The target was a bacterial restriction system protein Mrr-like N-terminal domain-containing protein.

Target sequence: MATKGDLVDWVVEALKAAGGAGTLLYVAKYIWEHHEKELRSTDLFYTWQYDMRWAATELRKRGTMVPAETDRRGKWTLK

Starting antibody Fv, numbered sequentially along each chain: VH: QVQLVQSGAEVKKPGASVKVSCKAFGYTFLDYDMHWVRQAPGQGLEWVGWIMTFFGETNYAQKFQGRVTMTRDTSISTAYMELSRLRSDDTAVYYCARNWEPPLGFDIWGQGTMVTVSS VL: DIQMTQSPSSVSASVGDRVTIACRASESIDDDLNWYQQRPGKAPQLLIYAADNLHSGVPSRFSGSGSGTDFTLTINSLQPEDFATYYCQQHSYFSTTFGGGTKLEIK

Predicted complex (target, then binder):
């Protein structure tokens, strides 16, 4: 059963597949294409688009993604 | 360069509707969500709601449920807020403000649109 | 809904003073709190995000602190341009709530 915490992992998965960086649009499409079944099975179906943005900030706090000021041009980048 | 430009001031009668536009310049519109915040004269800031510009999903403050509609036209990088069944206490400056990630705050605001509701 | 209580509602101070403004959330919001400055007749401007991170271009005399429910904005050595109204903001899952504001006036 998918949880909000899974979106943290799926953002990393998406960015790795893109070679370390990608746009919000790319990440959203990736998560839907690869995890639609899990998303449809829980309340994440209604909230996942918001939760993936929250997940990006959690990844920045953890040091997994570069600081926000480095990424401010709409790109998400793994450290 | 990066800016949000809103439509001009509106004067409306009670019971009417108003539609305020917010056009984005200098950045990729779909990468940022759009929030709407109002401020009645001499009062504080009040969040109205938001639209996820890429997906079109909306969420409205409970106070405005059933009276507000937020839309966007991605082809012209423009967000809209429509408020219906206007009352005198809807008189306020209405701001649009962009947000990349919720915890990072609203880094760019429009200039504001004064909406005056009077009989 | 999460309620944000700001205090004081106004403060009178002189250039060079140190001022602290408080914001309290009705439930824990971790560090998901932002601070804005609004000058009369202008749109608000972001000062601090995620409790203690200065937005690009904000002078270092501004600082934020706190987590959970209790947060503060501190302005060291007030400048003439700092006389404005300050708002805290939380951004929760389905809603955003601003504090009532703190007006900082010249003494």
């Amino acid at each position: 059963m998918a949880t909000k915490g899974d979106l943290v992992d799926w953002v990393v998965e998406a960015l790795k597949a893109a070679g370390g960086a990608g746009t919000l649009l790319y990440v959203a499409k990736y998560i839907w294409e690869h995890h639609e079944k899990e998303l449809r099975s829980t309340d994440l179906f209604y909230t996942w688009q918001y939760d993936m943005r929250w997940a990006a900030t959690e990844l920045r706090k953890r040091g997994t993604m570069v600081p926000a000021e480095t990424d401010r041009r709409g790109k998400w980048t793994l450290k | 360069q990066v800016q949000l430009v809103q439509s001009g001031a509106e004067v409306k009668k009670p019971g009417a509707s108003v539609k305020v536009s917010c056009k984005a310049f200098g950045y990729t519109f779909l990468d940022y969500d759009m929030h709407w915040v109002r401020q009645a004269p001499g009062q504080g800031l009040e969040w109205v709601g938001w639209i996820m510009t890429f997906f079109g999903e909306t969420n409205y403050a409970q106070k405005f449920q059933g009276r507000v509609t937020m839309t966007r036209d991605t082809s012209i990088s423009t967000a809209y807020m429509e408020l219906s069944r206007l009352r005198s206490d809807d008189t306020a400056v209405y701001y649009c403000a962009r947000n990349w990630e919720p915890p990072l705050g609203f880094d760019i605001w429009g200039q504001g649109t004064m909406v005056t509701v009077s009989s | 809904d999460i309620q944000m209580t700001q205090s004081p509602s106004s403060v009178s101070a002189s250039v060079g003073d140190r001022v602290t403004i408080a914001c309290r959330a009705s439930e824990s919001i971790d560090d998901d709190l932002n601070w804005y400055q609004q000058r009369p007749g202008k749109a608000p401007q972001l000062l601090i995000y995620a409790a203690d991170n200065l937005h690009s271009g904000v002078p270092s005399r501004f600082s934020g602190s706190g987590s959970g429910t209790d947060f503060t904005l501190t302005i060291n050595s007030l400048q003439p341009e700092d006389f404005a109204t300050y708002y805290c903001q939380q951004h929760s899952y389905f809603s955003t709530t601003f504090g009532g504001g703190t007006k900082l006036e010249i003494k």

All structures and binding effects described here were computed, not measured.

The first mutant carried heavy-chain Y32E in CDR-H1. The starting design could not be placed reliably on the target, so the partners of Tyr32 were unknown. Predicted affinity decreased, and the start remained the incumbent. The mutant's placement was also uncertain, leaving no contacts to explain the loss.

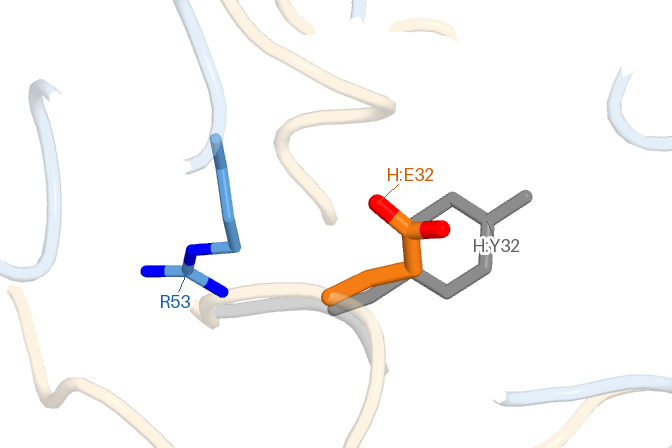
Heavy-chain Y32E near target Arg53, with the old binder overlaid on the new pose, the old side chain gray, the new one orange and target residues blue. Here and below, any dashes link polar atoms that lie close in one sampled model; the discussion ignores those that don't recur across predictions.

Heavy-chain E101H replaced a CDR-H3 glutamate whose contacts were likewise unknown. This mutant was a poorer predicted binder. It had no dependable pose either, so the role of the lost charge could not be judged.

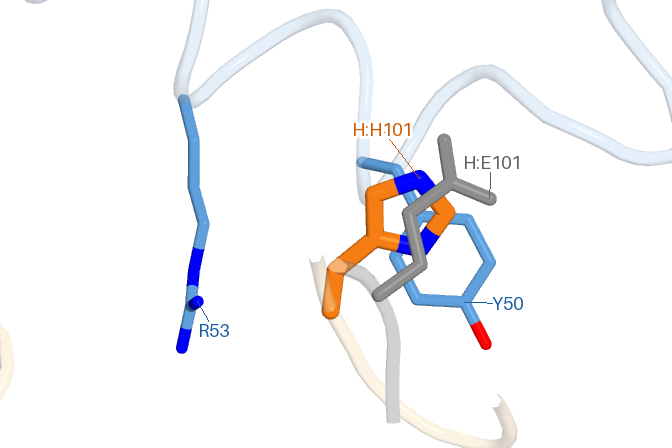
Heavy-chain E101H near target Tyr50 and Arg53, with the old binder overlaid on the new pose.

Heavy-chain D31E lengthened an acidic CDR-H1 side chain, as yet without assignable partners, by one methylene. Predicted affinity rose, and the mutant became the incumbent. In a now well-defined complex, Glu31 lay against target Leu24 and Leu25 and hydrogen-bonded to their backbone, while its own backbone bonded to target Arg53. The extra length probably brought the carboxylate within reach of the backbone NH groups.

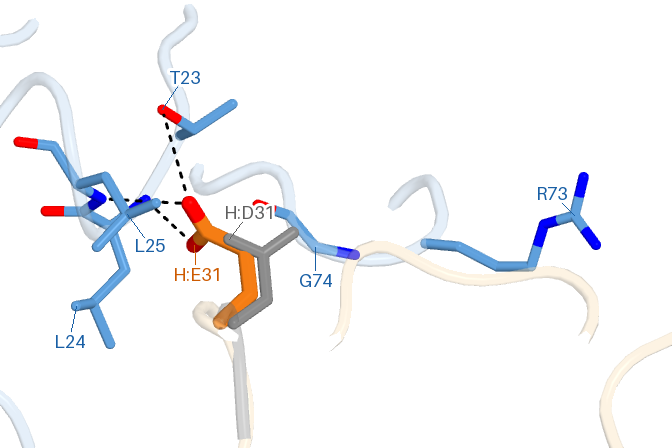
Heavy-chain D31E with target Thr23, Leu24, Leu25, Arg73 and Gly74.

In CDR-H3, heavy-chain L104S replaced a leucine that rested on target Ala68. The modelled interface deteriorated sharply. No reliable pose remained, perhaps because small, polar serine could not supply that nonpolar contact.

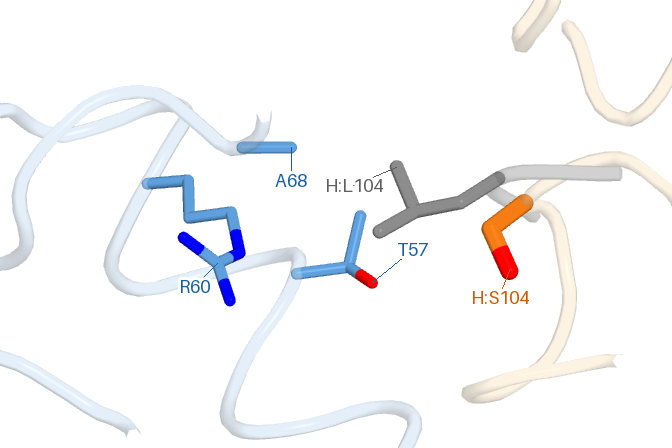
Heavy-chain L104S, overlaid on the earlier pose, with target Thr57, Arg60 and Ala68.

Heavy-chain P102T altered the CDR-H3 proline nestled against target Tyr50, Arg53 and Trp54. Predicted affinity fell steeply, and the binder's position became uncertain. The proline ring may have both filled this site and held the loop in shape.

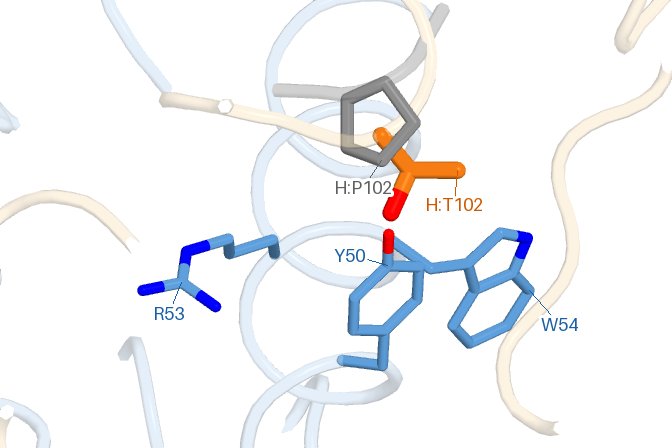
Heavy-chain P102T with target Tyr50, Arg53 and Trp54.

Light-chain Y49W enlarged a framework tyrosine that touched target Glu69. The mutation was predicted to be very harmful. The complex could no longer be modelled with confidence, possibly because the indole was too bulky for the space.

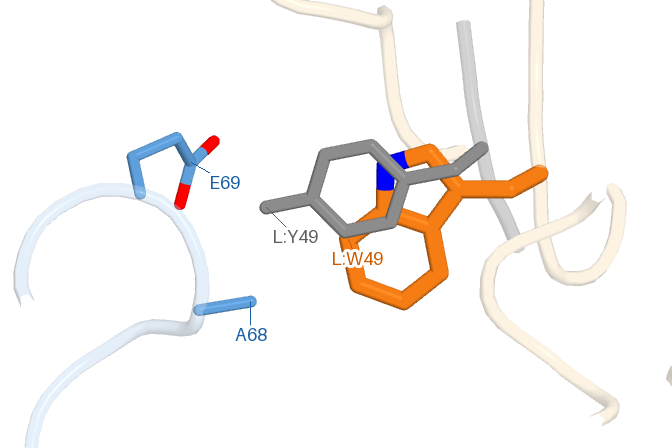
Light-chain Y49W beside target Ala68 and Glu69.

Light-chain Y49N exchanged the same tyrosine, next to target Glu69, for a small amide. This was a much poorer predicted binder, again without a settled pose. Losses with both a larger and a smaller residue suggested that tyrosine's size and shape suited the position.

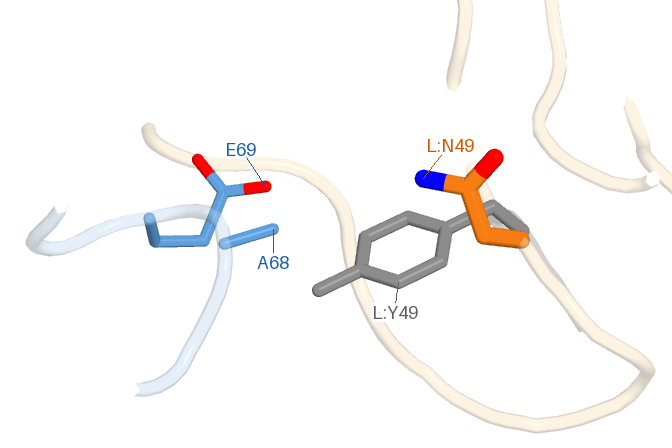
Light-chain Y49N, overlaid on the earlier pose, beside target Ala68 and Glu69.

Heavy-chain D33N neutralized the CDR-H1 aspartate that formed a salt bridge with target Arg53. Predicted affinity decreased greatly, and no clear binding geometry emerged. Asparagine presumably gave up the charge pairing while offering little in return.

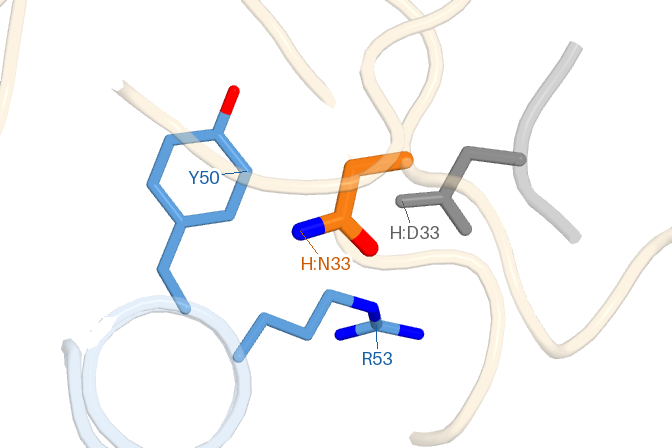
Heavy-chain D33N with target Tyr50 and Arg53.

Heavy-chain W100Q replaced a CDR-H3 tryptophan that lay across target Asp71, Gly74, Lys75 and Trp76 and bonded through its backbone to target Arg53. The modelled interface deteriorated severely, leaving no trustworthy contacts. Flexible, polar glutamine was probably a poor substitute for the broad ring.

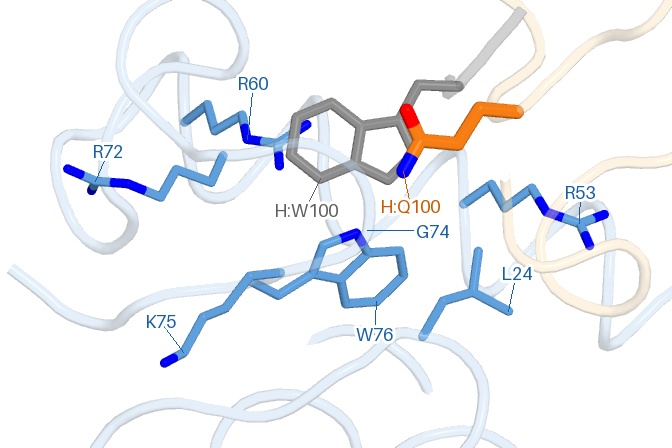
Heavy-chain W100Q with target Leu24, Arg53, Gly74, Lys75 and Trp76.

Heavy-chain W100Y put a different aromatic in place of the indole on that same target patch. Predicted affinity fell far below the incumbent's, and the pose was unresolved. Aromatic character alone appeared insufficient.

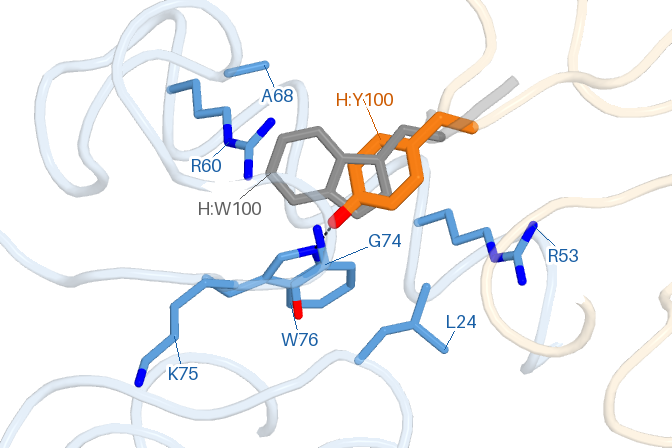
Heavy-chain W100Y with target Leu24, Arg53, Ala68, Gly74 and Trp76.

Heavy-chain D33I swapped the aspartate paired with target Arg53 for a branched hydrocarbon. The result was a much better predicted binder and the new incumbent. Ile33 packed against target Tyr50 and Arg53. Heavy-chain Met52 and Trp100 gained contacts with target Arg53 and Leu24, respectively, and light-chain Tyr93 gained a backbone hydrogen bond to target Trp54. Meanwhile, heavy-chain Leu30, Phe55 and Trp100 lost their respective contacts with target Leu25, Gln49 and Asp71. Nonpolar packing, with the accompanying rearrangement, seemed to more than repay the lost salt bridge, which polar asparagine had not done.

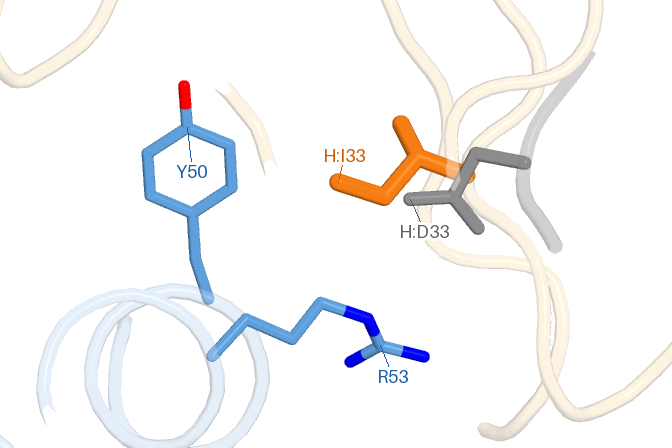
Heavy-chain D33I with target Tyr50 and Arg53.

Heavy-chain P102M substituted a long, flexible side chain for the proline, which still touched target Tyr50, Arg53 and Trp54. Predicted affinity decreased. Met102 kept both aromatic partners but lost the arginine. As with threonine, the absence of the compact, rigid ring was a plausible cause.

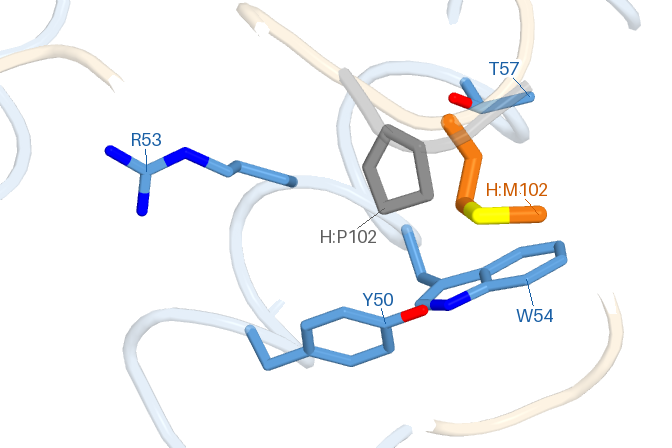
Heavy-chain P102M with target Tyr50, Arg53, Trp54 and Thr57.

Heavy-chain W100S shortened the residue that now contacted target Leu24 and Gly74 and kept its backbone bond to target Arg53. This was predicted to be highly harmful. The binder could not be positioned reliably, and serine was likely too small to span the two packing partners.

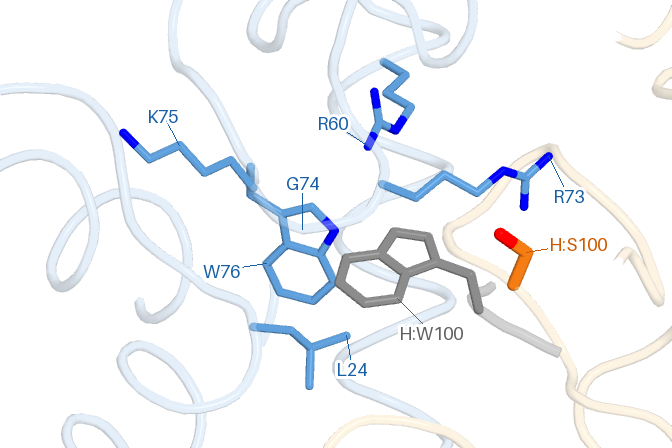
Heavy-chain W100S, overlaid on the earlier pose, with target Leu24, Gly74 and Trp76.

In CDR-L3, light-chain H91D replaced a histidine that hydrogen-bonded to target Tyr50. Predicted affinity increased greatly, and this mutant took over as incumbent. Asp91 only grazed that tyrosine, but light-chain Phe94 gained a backbone hydrogen bond to it, heavy-chain Leu30 regained target Leu25, and heavy-chain Glu101 settled against target Thr57. Heavy-chain Ile33, Met52 and Pro102 lost contact with target Tyr50, Arg53 and Trp54, respectively. The aspartate's own contacts did not explain the gain; its smaller size may have let the surrounding loops seat better.

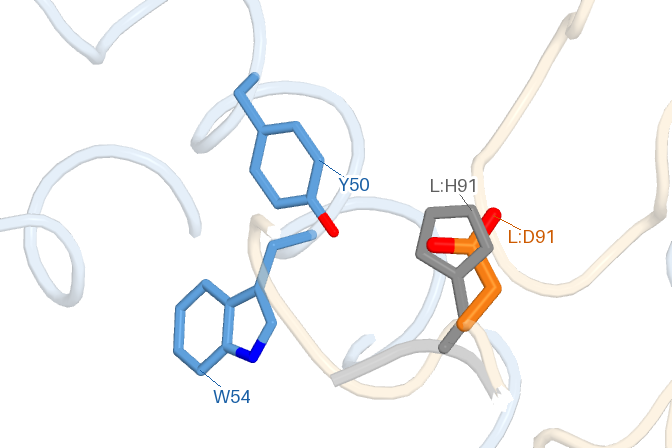
Light-chain H91D with target Tyr50 and Trp54.

Heavy-chain F54V changed a CDR-H2 phenylalanine that lay against the target's helical residues Leu25, Ala28, Lys29 and Gln49. The modelled interface deteriorated. Val54 made only glancing contact with target Gln49, suggesting that this patch needed reach as well as hydrophobicity.

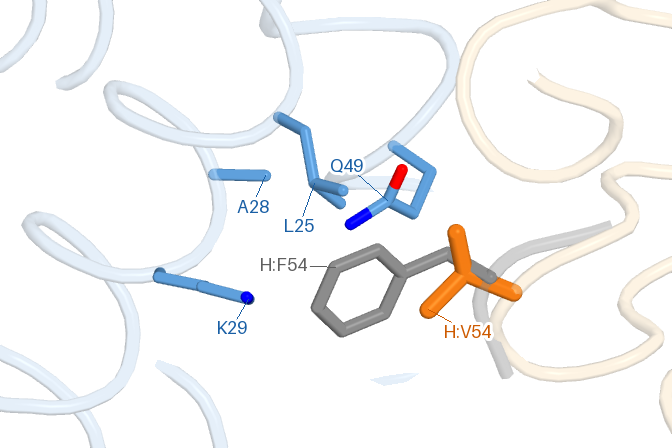
Heavy-chain F54V with target Leu25, Ala28, Lys29 and Gln49.

Heavy-chain W100L introduced an aliphatic side chain where the incumbent's tryptophan touched target Leu24, Gly74 and Trp76 and made its backbone bond to target Arg53. Predicted affinity fell sharply. Of those partners, Leu100 retained only Gly74. Hydrogen bonds to the target backbone also disappeared, from heavy-chain Glu31 to Leu24 and Leu25 and from heavy-chain Glu101 to Thr57. Together with the glutamine, tyrosine and serine mutants, this suggested that the full indole anchored the binder and kept nearby polar contacts aligned.

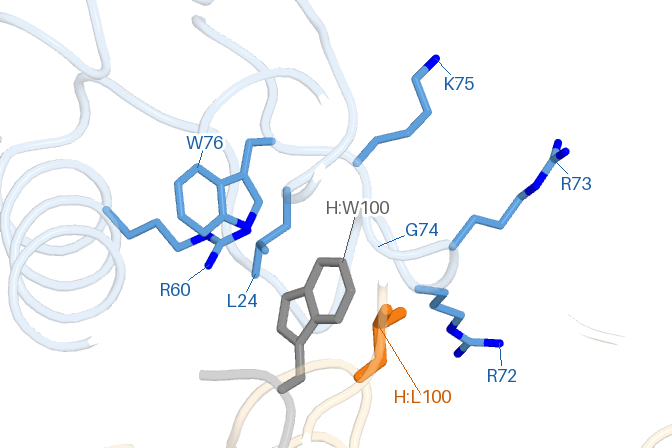
Heavy-chain W100L with target Leu24, Arg60, Gly74 and Trp76.

Light-chain Y93N replaced a CDR-L3 tyrosine that contacted target Lys4, Tyr50 and Trp54 and hydrogen-bonded to target Asp51. The mutant was a far poorer predicted binder, with no dependable pose. Asparagine could form hydrogen bonds but probably lacked the ring's reach and packing surface.

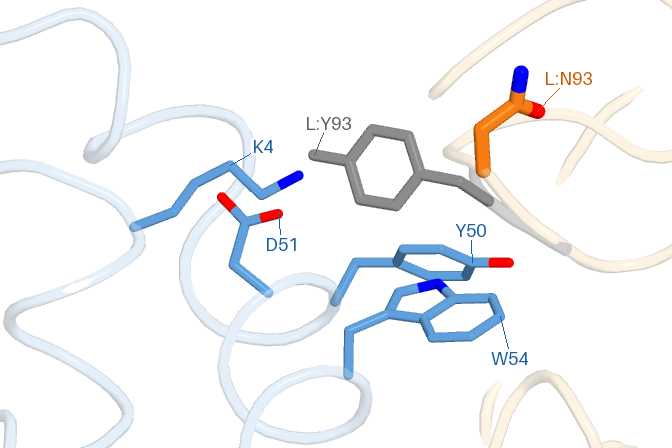
Light-chain Y93N with target Lys4, Tyr50, Asp51 and Trp54.

The best design combined heavy-chain D31E+D33I with light-chain H91D. It was a far better predicted binder than the start, and its interface was modelled with confidence.

Final sequence: VH: QVQLVQSGAEVKKPGASVKVSCKAFGYTFLEYIMHWVRQAPGQGLEWVGWIMTFFGETNYAQKFQGRVTMTRDTSISTAYMELSRLRSDDTAVYYCARNWEPPLGFDIWGQGTMVTVSS VL: DIQMTQSPSSVSASVGDRVTIACRASESIDDDLNWYQQRPGKAPQLLIYAADNLHSGVPSRFSGSGSGTDFTLTINSLQPEDFATYYCQQDSYFSTTFGGGTKLEIK

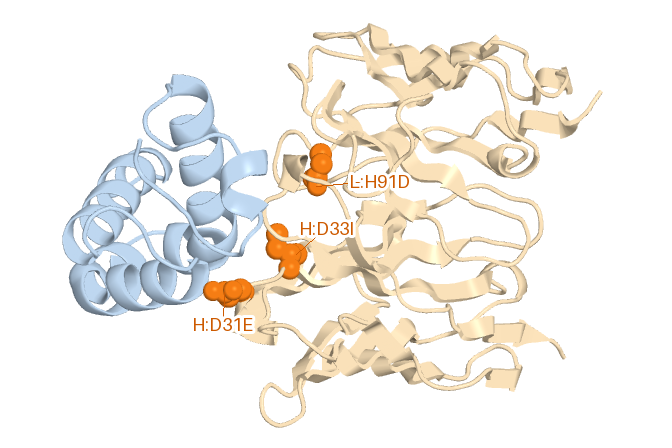
The final complex, with the target pale blue, the binder pale orange and side chains that differ from the start as orange spheres.

Against this target, the predictions favored large aromatics at three positions: heavy-chain Trp100 across target Leu24, Gly74 and Trp76, heavy-chain Phe54 on the helical patch around target Leu25, and light-chain Tyr93 beside target Tyr50, Asp51 and Trp54. On the heavy chain they also favored a glutamate at 31, long enough to reach the target backbone, nonpolar Ile33 and compact Pro102 against target Arg53, and Leu104 on target Ala68. On the light chain they preferred aspartate to histidine at 91, and tyrosine at 49, although that residue was tested only in an earlier design and was not among the final contacts.

Acidic residues met basic ones in the final model, heavy-chain Glu101 with target Arg60 and the untested light-chain Asp30 and Asp32 with target Lys61, yet packing was favored over charge pairing at target Arg53. The predictions argued against shrinking the key aromatics, resizing light-chain Tyr49, replacing heavy-chain Glu101 or Pro102, and placing small, neutral polar residues at heavy-chain positions 33 or 104.